# Designing a minibinder for a DUF3244 domain

This site on the DUF3244 domain-containing protein of Pararhodonellum marinum poses a mixed chemical problem. An exposed strand edge offers backbone hydrogen bonds, while the surface beside it combines nonpolar and aromatic side chains with charged ones. A binder has to cover the nonpolar parts without burying polar groups that lack a partner.

Every structure and binding effect described here is a computational prediction, not a measurement.

Target sequence: MKTLFTFLFAVGFAFMTLANPSNTSLMEASKVEAKDQKVKVRFQEGAGKLMIKIMSSNGKLLHSQRLHVKDALVVPFDLSELPEGEYQVQIENEEEIATYYVASKAPQPAQLPLMAYGKTIDDQTINLLVVGLEEPGVTVNIRTQNGKLVHKDQVEQAEGFSKNYVLKNMKADEVYLELVDTNGRRKNIYF

Starting binder: QEETTTTSDNDYVSATTFIPFNRDSGRYRLFRRLALRYWERRDRGGGSEEDEEALLRLFAALL

Predicted complex (target, then binder):
């Protein structure tokens, strides 16, 4: 579904100032920013009467909006209901037209770090809370303070969980937990 | 002598109270959304390990 090759180049467009055309006055009075299927058009004070057009990559008009910009302002556009792809944002006034090419792609999901919190419920009972698994699955190793493995628990089917462990002939301060997710990310928890 | 490495039911440890959650779980879905927003701000120059622990404690309180 996604067309990554073109969109990656267009994202670079928004990052590189080389996307600025030679149309100096309108380009100086306006800035176009694109992120996460949203476009913001910023205008400096006094940009005047102008029109904003959102067009497909083929030049098909999708939206137009006329403005009289007296004070600095930001005009947001939400492209989330449109297909991912390249779009044109055209800003025009009586004298010139500036065209910006923007890529609209769904946000790449930020990845949580492997996040875990452990606490003792009593001196032989540990509660472990795990979140931030990128895929279901984590190995929980319970080790003595010198590193000896005393228990291994493989939690295979959850992207997060809360779980209690009851230690039978040991106390919570004699062990630590070692978490290893399916990608090899690791976290230790001490009590 | 017994072999196997199945989960050792009577070793040093037994498990009680297990609450799994995944992307379909409403409270976990909300937590993930809030945590990802926090982490995005942190990439812009922000967060700390204390903030991470605070987020986890907040979610634990929702359980």
């Amino acid at each position: 579904m996604k067309t990554l090759f073109t969109f990656l180049f267009a994202v670079g467009f928004a990052f590189m100032t080389l996307a600025n055309p030679s149309n100096t006055s309108l380009m100086e009075a306006s800035k176009v920013e694109a992120k996460d299927q949203k476009v913001k058009v910023r205008f400096q004070e006094g940009a005047g009467k102008l029109m904003i057009k959102i067009m497909s990559s083929n030049g098909k008009l999708l939206h137009s909006q006329r403005l009289h910009v007296k004070d600095a302002l930001v005009v947001p556009f939400d492209l989330s209901e449109l297909p991912e792809g390249e779009y044109q944002v055209q800003i025009e006034n009586e004298e010139e037209i500036a065209t910006y090419y923007v890529a609209s792609k769904a946000p790449q999901p930020a990845q949580l770090p492997l996040m875990a919190y452990g606490k003792t419920i009593d001196d032989q009972t540990i509660n472990l809370l795990v979140v931030g698994l990128e895929e279901p699955g984590v190995t929980v190793n319970i080790r003595t303070q010198n590193g000896k493995l005393v228990h291994k628990d493989q939690v295979e089917q959850a992207e997060g969980f809360s779980k209690n462990y009851v230690l039978k002939n040991m106390k919570a301060d004699e062990v630590y937990l070692e978490l290893v997710d399916t990608n090899g990310r690791r976290k230790n928890i001490y009590f | 002598q017994e072999e196997t490495t199945t989960t050792s039911d009577n070793d040093y440890v037994s498990a009680t109270t297990f609450i799994p959650f995944n992307r379909d779980s409403g409270r976990y879905r909300l937590f993930r959304r809030l945590a990802l927003r926090y982490w995005e701000r942190r990439d812009r120059g922000g967060g700390s390990e204390e903030d991470e622990e605070a987020l986890l404690r907040l979610f634990a309180a929702l359980l």

The 63-residue binder pairs a strand with target S162, N164 and V166, and lays two helices over the surface around target L112, Y117 and V131. Each mutant is made from the best design so far and compared with it. Residues belong to the binder unless marked as the target's.

## 1. F18W and Y28L

F18, on the pairing strand, rests against target V155, F161 and K163. Y28, in the first helix, touches target V131 and hydrogen-bonds to the backbone of target G132. In the presence of F18W and Y28L, predicted binding appears diminished, and the starting design stays.

The mutant cannot be placed reliably on the target. Tryptophan may be too bulky, and leucine lacks tyrosine's hydroxyl, but either mutation could be responsible.

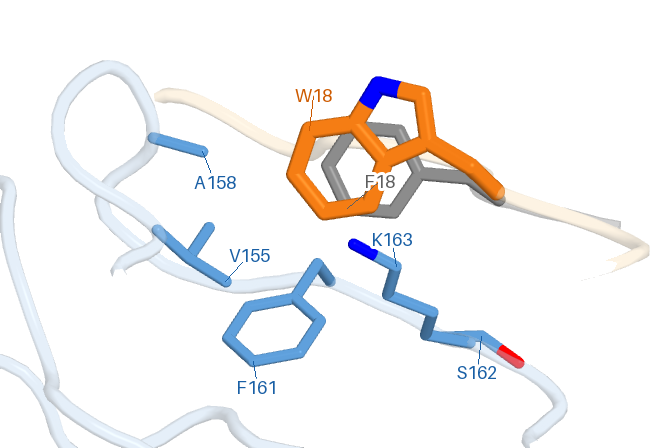
F18W near target V155, F161 and K163, with the old side chain gray, the new one orange and target residues blue. Each close-up shows one of several predicted models, with close polar atoms joined by dashes; only those that persist from model to model count as bonds in the text.

## 2. F21I and L56F

Loop residue F21 contacts target L129, V131, G160 and F161, with backbone bonds to target E159 and G160. L56, in the second helix, covers target M115, A116, Y117 and V131. The predicted binding outcome for F21I and L56F, against the starting design, is a loss, so both are dropped.

I21 loses target L129, V131 and the bond to E159, and neighboring N22 and R23 lose contacts too. F56 keeps the old contacts and adds target L129. A loosened loop is therefore the likelier cause.

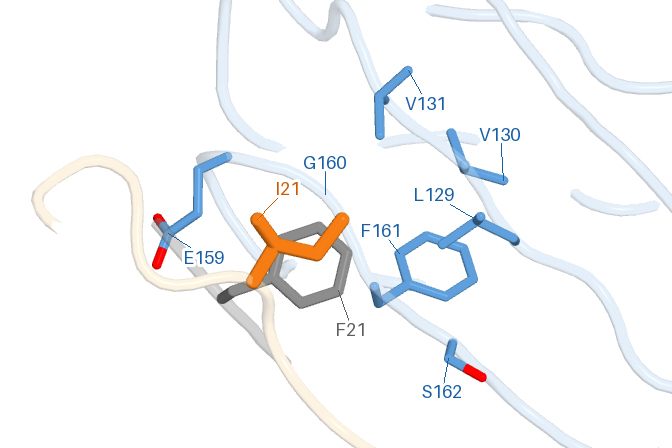
F21I beside target L129, V131, G160 and F161.

## 3. N10D, T17I and D43R

Loop residue N10 grazes target K168, strand residue T17 pairs with and leans on target N164, and D43 in the first helix has no lasting target contact. With the binder modified through N10D, T17I and D43R, its predicted affinity rises. All three carry forward.

I17 keeps the same contacts, D10 and R43 have no stable partner, and E52 loses its salt bridge to target K187. The contacts do not explain the gain, though isoleucine's preference for strands may contribute.

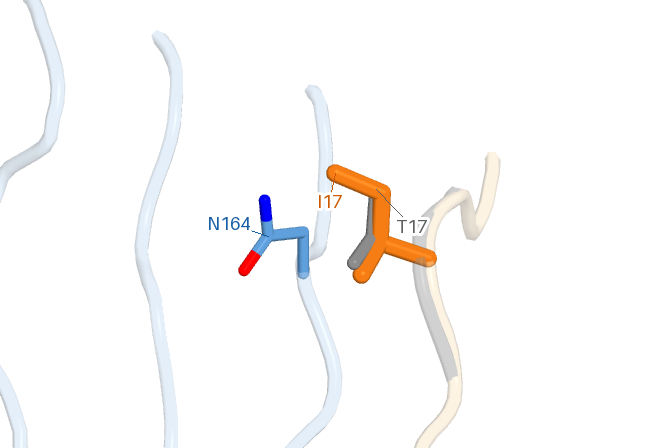
T17I next to target N164.

## 4. R32V, L36M and L63F

In the first helix, R32 touches target L112, and L36 spans target A110, Q111 and L112. Terminal L63 brushes target L129 and S162. The R32V, L36M and L63F mutant is predicted to bind far worse and is discarded.

V32 and F63 make no persistent contact, M36 retains only target L112, and T16 loses a backbone bond to target N164. Reduced helix packing may also unsettle the strand.

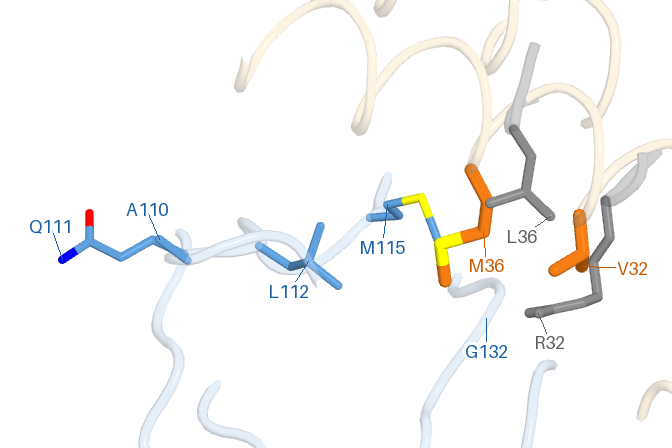
L36M and R32V near target A110, Q111 and L112.

## 5. D11L and R57N

Loop residue D11 only skims target K168, while R57 in the second helix lies against target Y117 and hydrogen-bonds to it. For D11L and R57N, relative to the best design so far, computed binding deteriorates sharply. Neither is kept.

No dependable bound arrangement emerges. Asparagine may be too short to replace arginine, or leucine may be poorly suited to the loop.

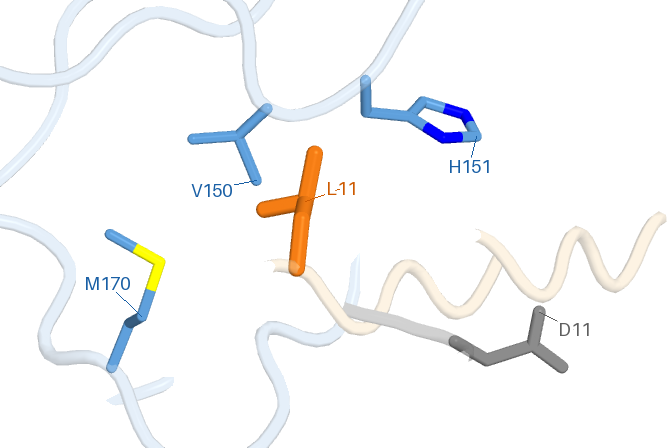
D11L, with the mutant laid onto the earlier design's pose, near target V150, H151 and M170.

## 6. I17F, I19L and L56A

I17 and I19 pair through their backbones with target N164 and S162, respectively, and L56 touches target M115, Y117 and L129. In the presence of I17F, I19L and L56A, modelled binding appears diminished, and the mutant is set aside.

L19 keeps its bond, but F17 loses its pairing and scarcely meets the target. A56 contacts target Y117 and V131, giving up M115 and L129. Losing a beta-branched strand residue and shrinking a helix contact are both plausible costs.

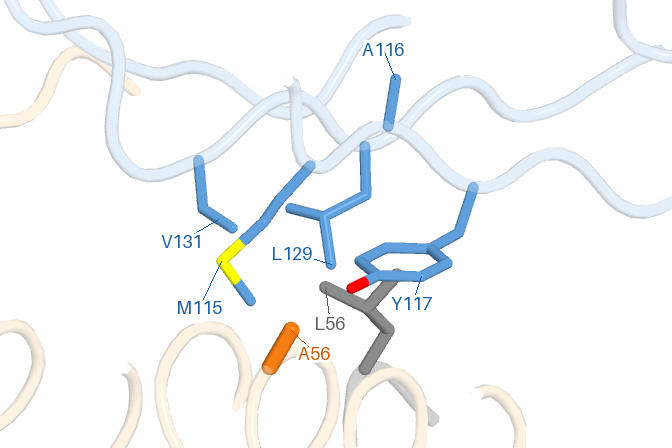
L56A among target M115, Y117, L129 and V131.

## 7. F21D and R23D

F21 sits against target L129, V131, G160 and F161, and nearby R23 forms a salt bridge and a backbone hydrogen bond with target E159. The computed binding outcome for F21D and R23D, against the best design so far, is a loss. Both are dropped.

Neither aspartate holds a contact, and the binder shifts, bringing Y28 onto much of the surface F21 leaves. Carboxylates are probably a poor match for a nonpolar patch beside a glutamate.

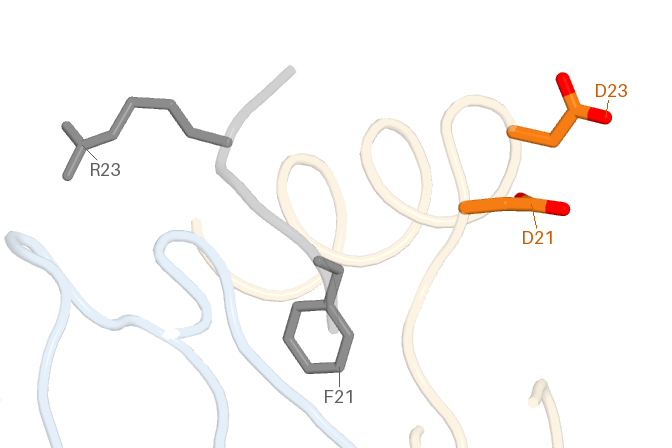
F21D and R23D, with the old binder laid onto the new pose and no target residue close enough to draw.

## 8. I19R and F59I

I19 bonds through its backbone to target S162, and F59 in the second helix covers target L129 and V131. With the binder modified through I19R and F59I, its predicted affinity rises greatly. Both carry forward.

R19 keeps the backbone bond, I59 has no regular contact, and the binder repositions. D10, D11 and S14 gain hydrogen bonds to target K168, N169 and V166, respectively, while V13 loses target I142, Y165 and L167. The new seating may explain the gain, but neither mutation can be credited alone.

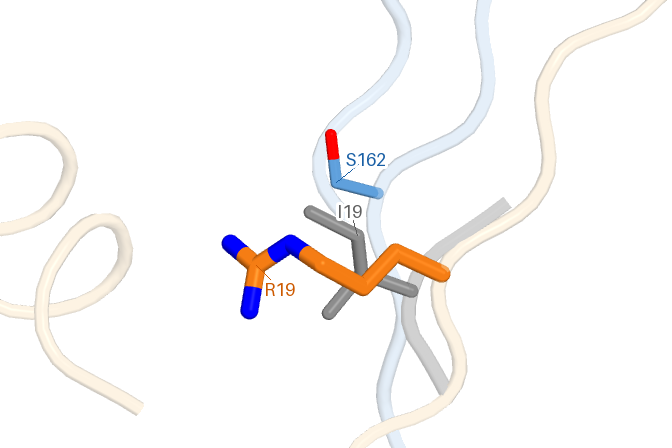
I19R beside target S162.

## 9. E40P and L56F

E40 in the first helix has no stable target partner, and L56 now touches only target Y117. The E40P and L56F mutant is expected to bind far worse and is not kept.

P40 also lacks a partner, and F56 adds target M115 as A35 loses it. Proline may disrupt the helix because it cannot donate a backbone hydrogen bond. L56F also appears in losing mutant 2, however, so its bulk may matter.

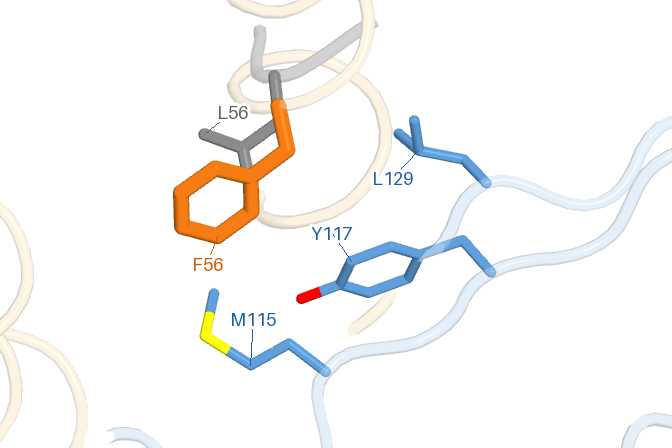
L56F near target M115, Y117 and L129.

## 10. D11P and V13L

In the loop before the pairing strand, the D11 backbone bonds to target N169, and V13 touches target H151. For D11P and V13L, relative to the best design so far, predicted binding improves. Both carry forward.

P11 preserves the bond, and L13 reaches target Y165 as well as H151. Y12 gains target N169, while R32 loses target L112. Leucine's longer reach may improve packing, and proline may steady the loop.

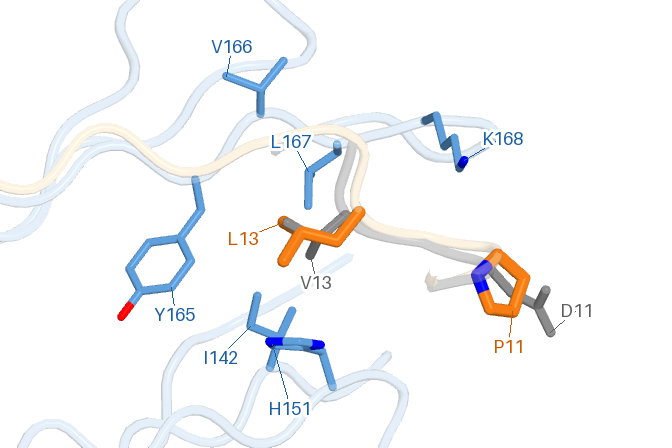
V13L and D11P near target H151, Y165 and K168.

## 11. F21Y and Y28L

F21 now contacts target L129, G160, F161 and S162. Y28 leans on target E159 and hydrogen-bonds to the backbone of target V131 and G160. In the presence of F21Y and Y28L, predicted binding appears greatly diminished. Neither is retained.

Y21 keeps most of the old contacts, but L28 loses the hydrogen bonds and hardly reaches target E159. Those bonds are the likely loss, although the added hydroxyl at position 21 may also be costly to bury.

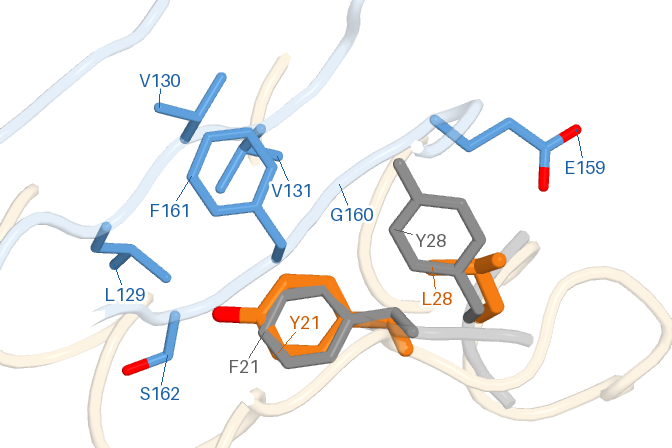
F21Y and Y28L beside target L129, V131, E159, G160 and F161.

## 12. E52L and E53D

Both glutamates, in the second helix, lie against target Y117, and E52 hydrogen-bonds to it. The modelled binding outcome for E52L and E53D, against the best design so far, is a large loss, and both are discarded.

The new residues still touch target Y117, but the hydrogen bond is gone. Y28 also loses its bond to target V131, and R32 its salt bridge to target E159. Packing alone seems unable to replace these polar interactions.

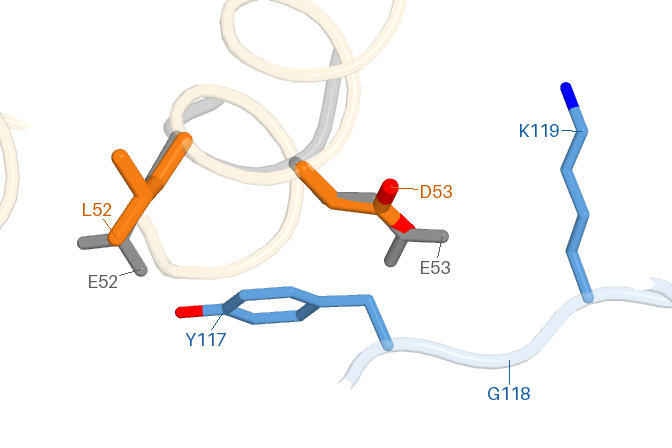
E53D and E52L near target Y117, G118 and K119.

## 13. F18L, R23P and F31I

F18 contacts target V155, F161 and K163, R23 pairs its charge with target E159, and F31 in the first helix rests on target V131. With the binder modified through F18L, R23P and F31I, its computed affinity falls steeply. None is kept.

L18 loses target V155, P23 has no lasting contact, and I31 only grazes target V131. The binder shifts, and Y28 and R32 lose polar contacts. Several weakened anchors probably add up.

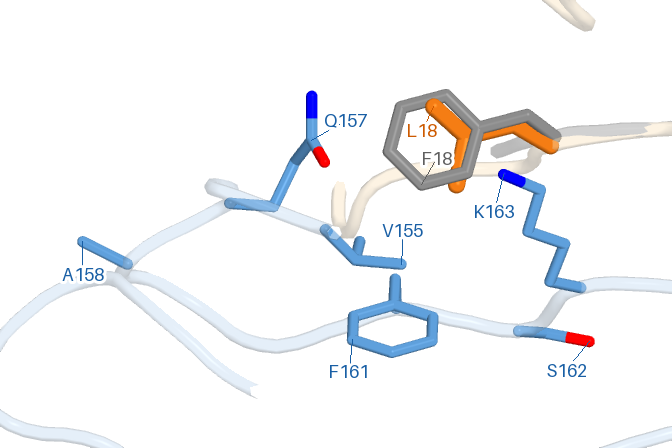
F18L beside target V155, F161 and K163.

## 14. F18L and E52G

F18 again starts against target V155, F161 and K163, with E52 bonded to target Y117. The F18L and E52G mutant is predicted to bind far worse and is dropped.

L18 trades target V155 for Q157, G52 loses contact, and P11 and Y12 let go of target N169. Leucine may cover the patch less well than a ring, and glycine may weaken the helix besides removing a hydrogen bond.

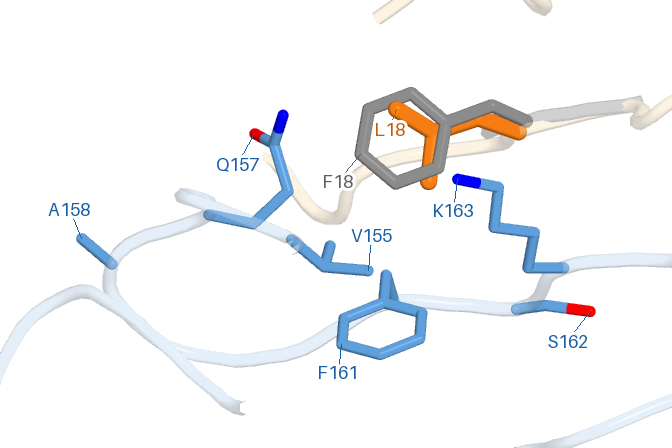
F18L among target V155, Q157, F161 and K163.

## 15. A15Y, E49D and E53Q

Strand residue A15 pairs with and touches target V166. In the second helix, E49 forms a salt bridge with target K187, and E53 lies on target Y117. For A15Y, E49D and E53Q, relative to the best design so far, predicted binding deteriorates sharply. None carries forward.

Y15 keeps alanine's contacts, but D49 loses the salt bridge and Q53 only brushes target A116 and Y117. R32, L36 and W39 lose contacts too. The cost probably lies in the helices, with aspartate perhaps too short to reach the lysine.

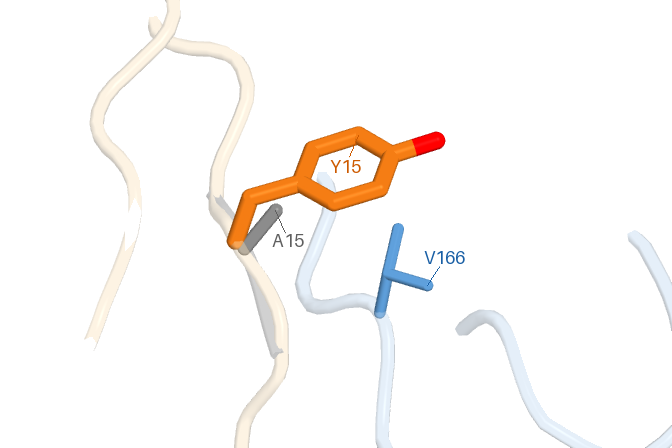
A15Y next to target V166.

## The best design and what the target favors

The best design overall is mutant 10, which carries N10D, D11P, V13L, T17I, I19R, D43R and F59I. It is predicted to bind far better than the start, with a confidently modelled interface.

Final sequence: QEETTTTSDDPYLSATIFRPFNRDSGRYRLFRRLALRYWERRRRGGGSEEDEEALLRLIAALL

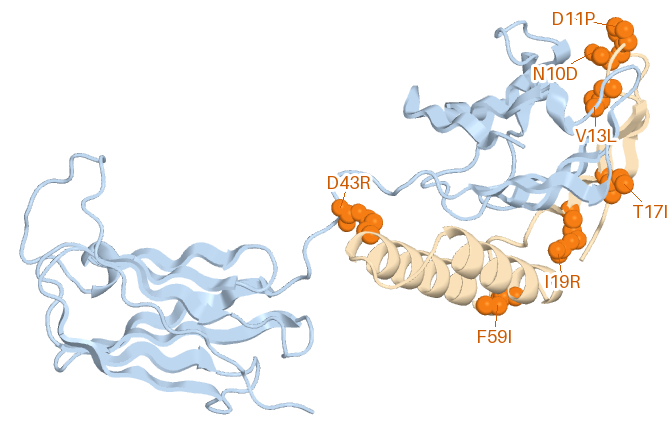
The whole final complex, with the target pale blue, the binder pale orange and side chains that differ from the start as orange spheres.

The predictions favor a binder strand, positions 14 to 19, paired with target S162, N164 and V166. Beta-branched isoleucine suits position 17, and proline at 11 with leucine at 13 suits the preceding loop. Arginine at 19 together with isoleucine at 59 gives the largest predicted gain. Because mutations always come in groups, preferences at single positions remain inferences.

Phenylalanine is favored at 18, against target V155 and F161, at 21, against target L129 and F161, and at 31, against target V131. L36 and W39 cover target P113, and L56 meets target Y117. Around these, the predictions favor polar side chains with enough reach: Y28 for the target backbone, R23 and R32 for target E159, E49 for target K187, and E52, E53 and R57 around target Y117.

The predictions argue against acidic residues at 21 and 23, replacing the rings at 18, 21 and 28, resizing L56, shortening the charged contacts, and placing proline or glycine within the helices.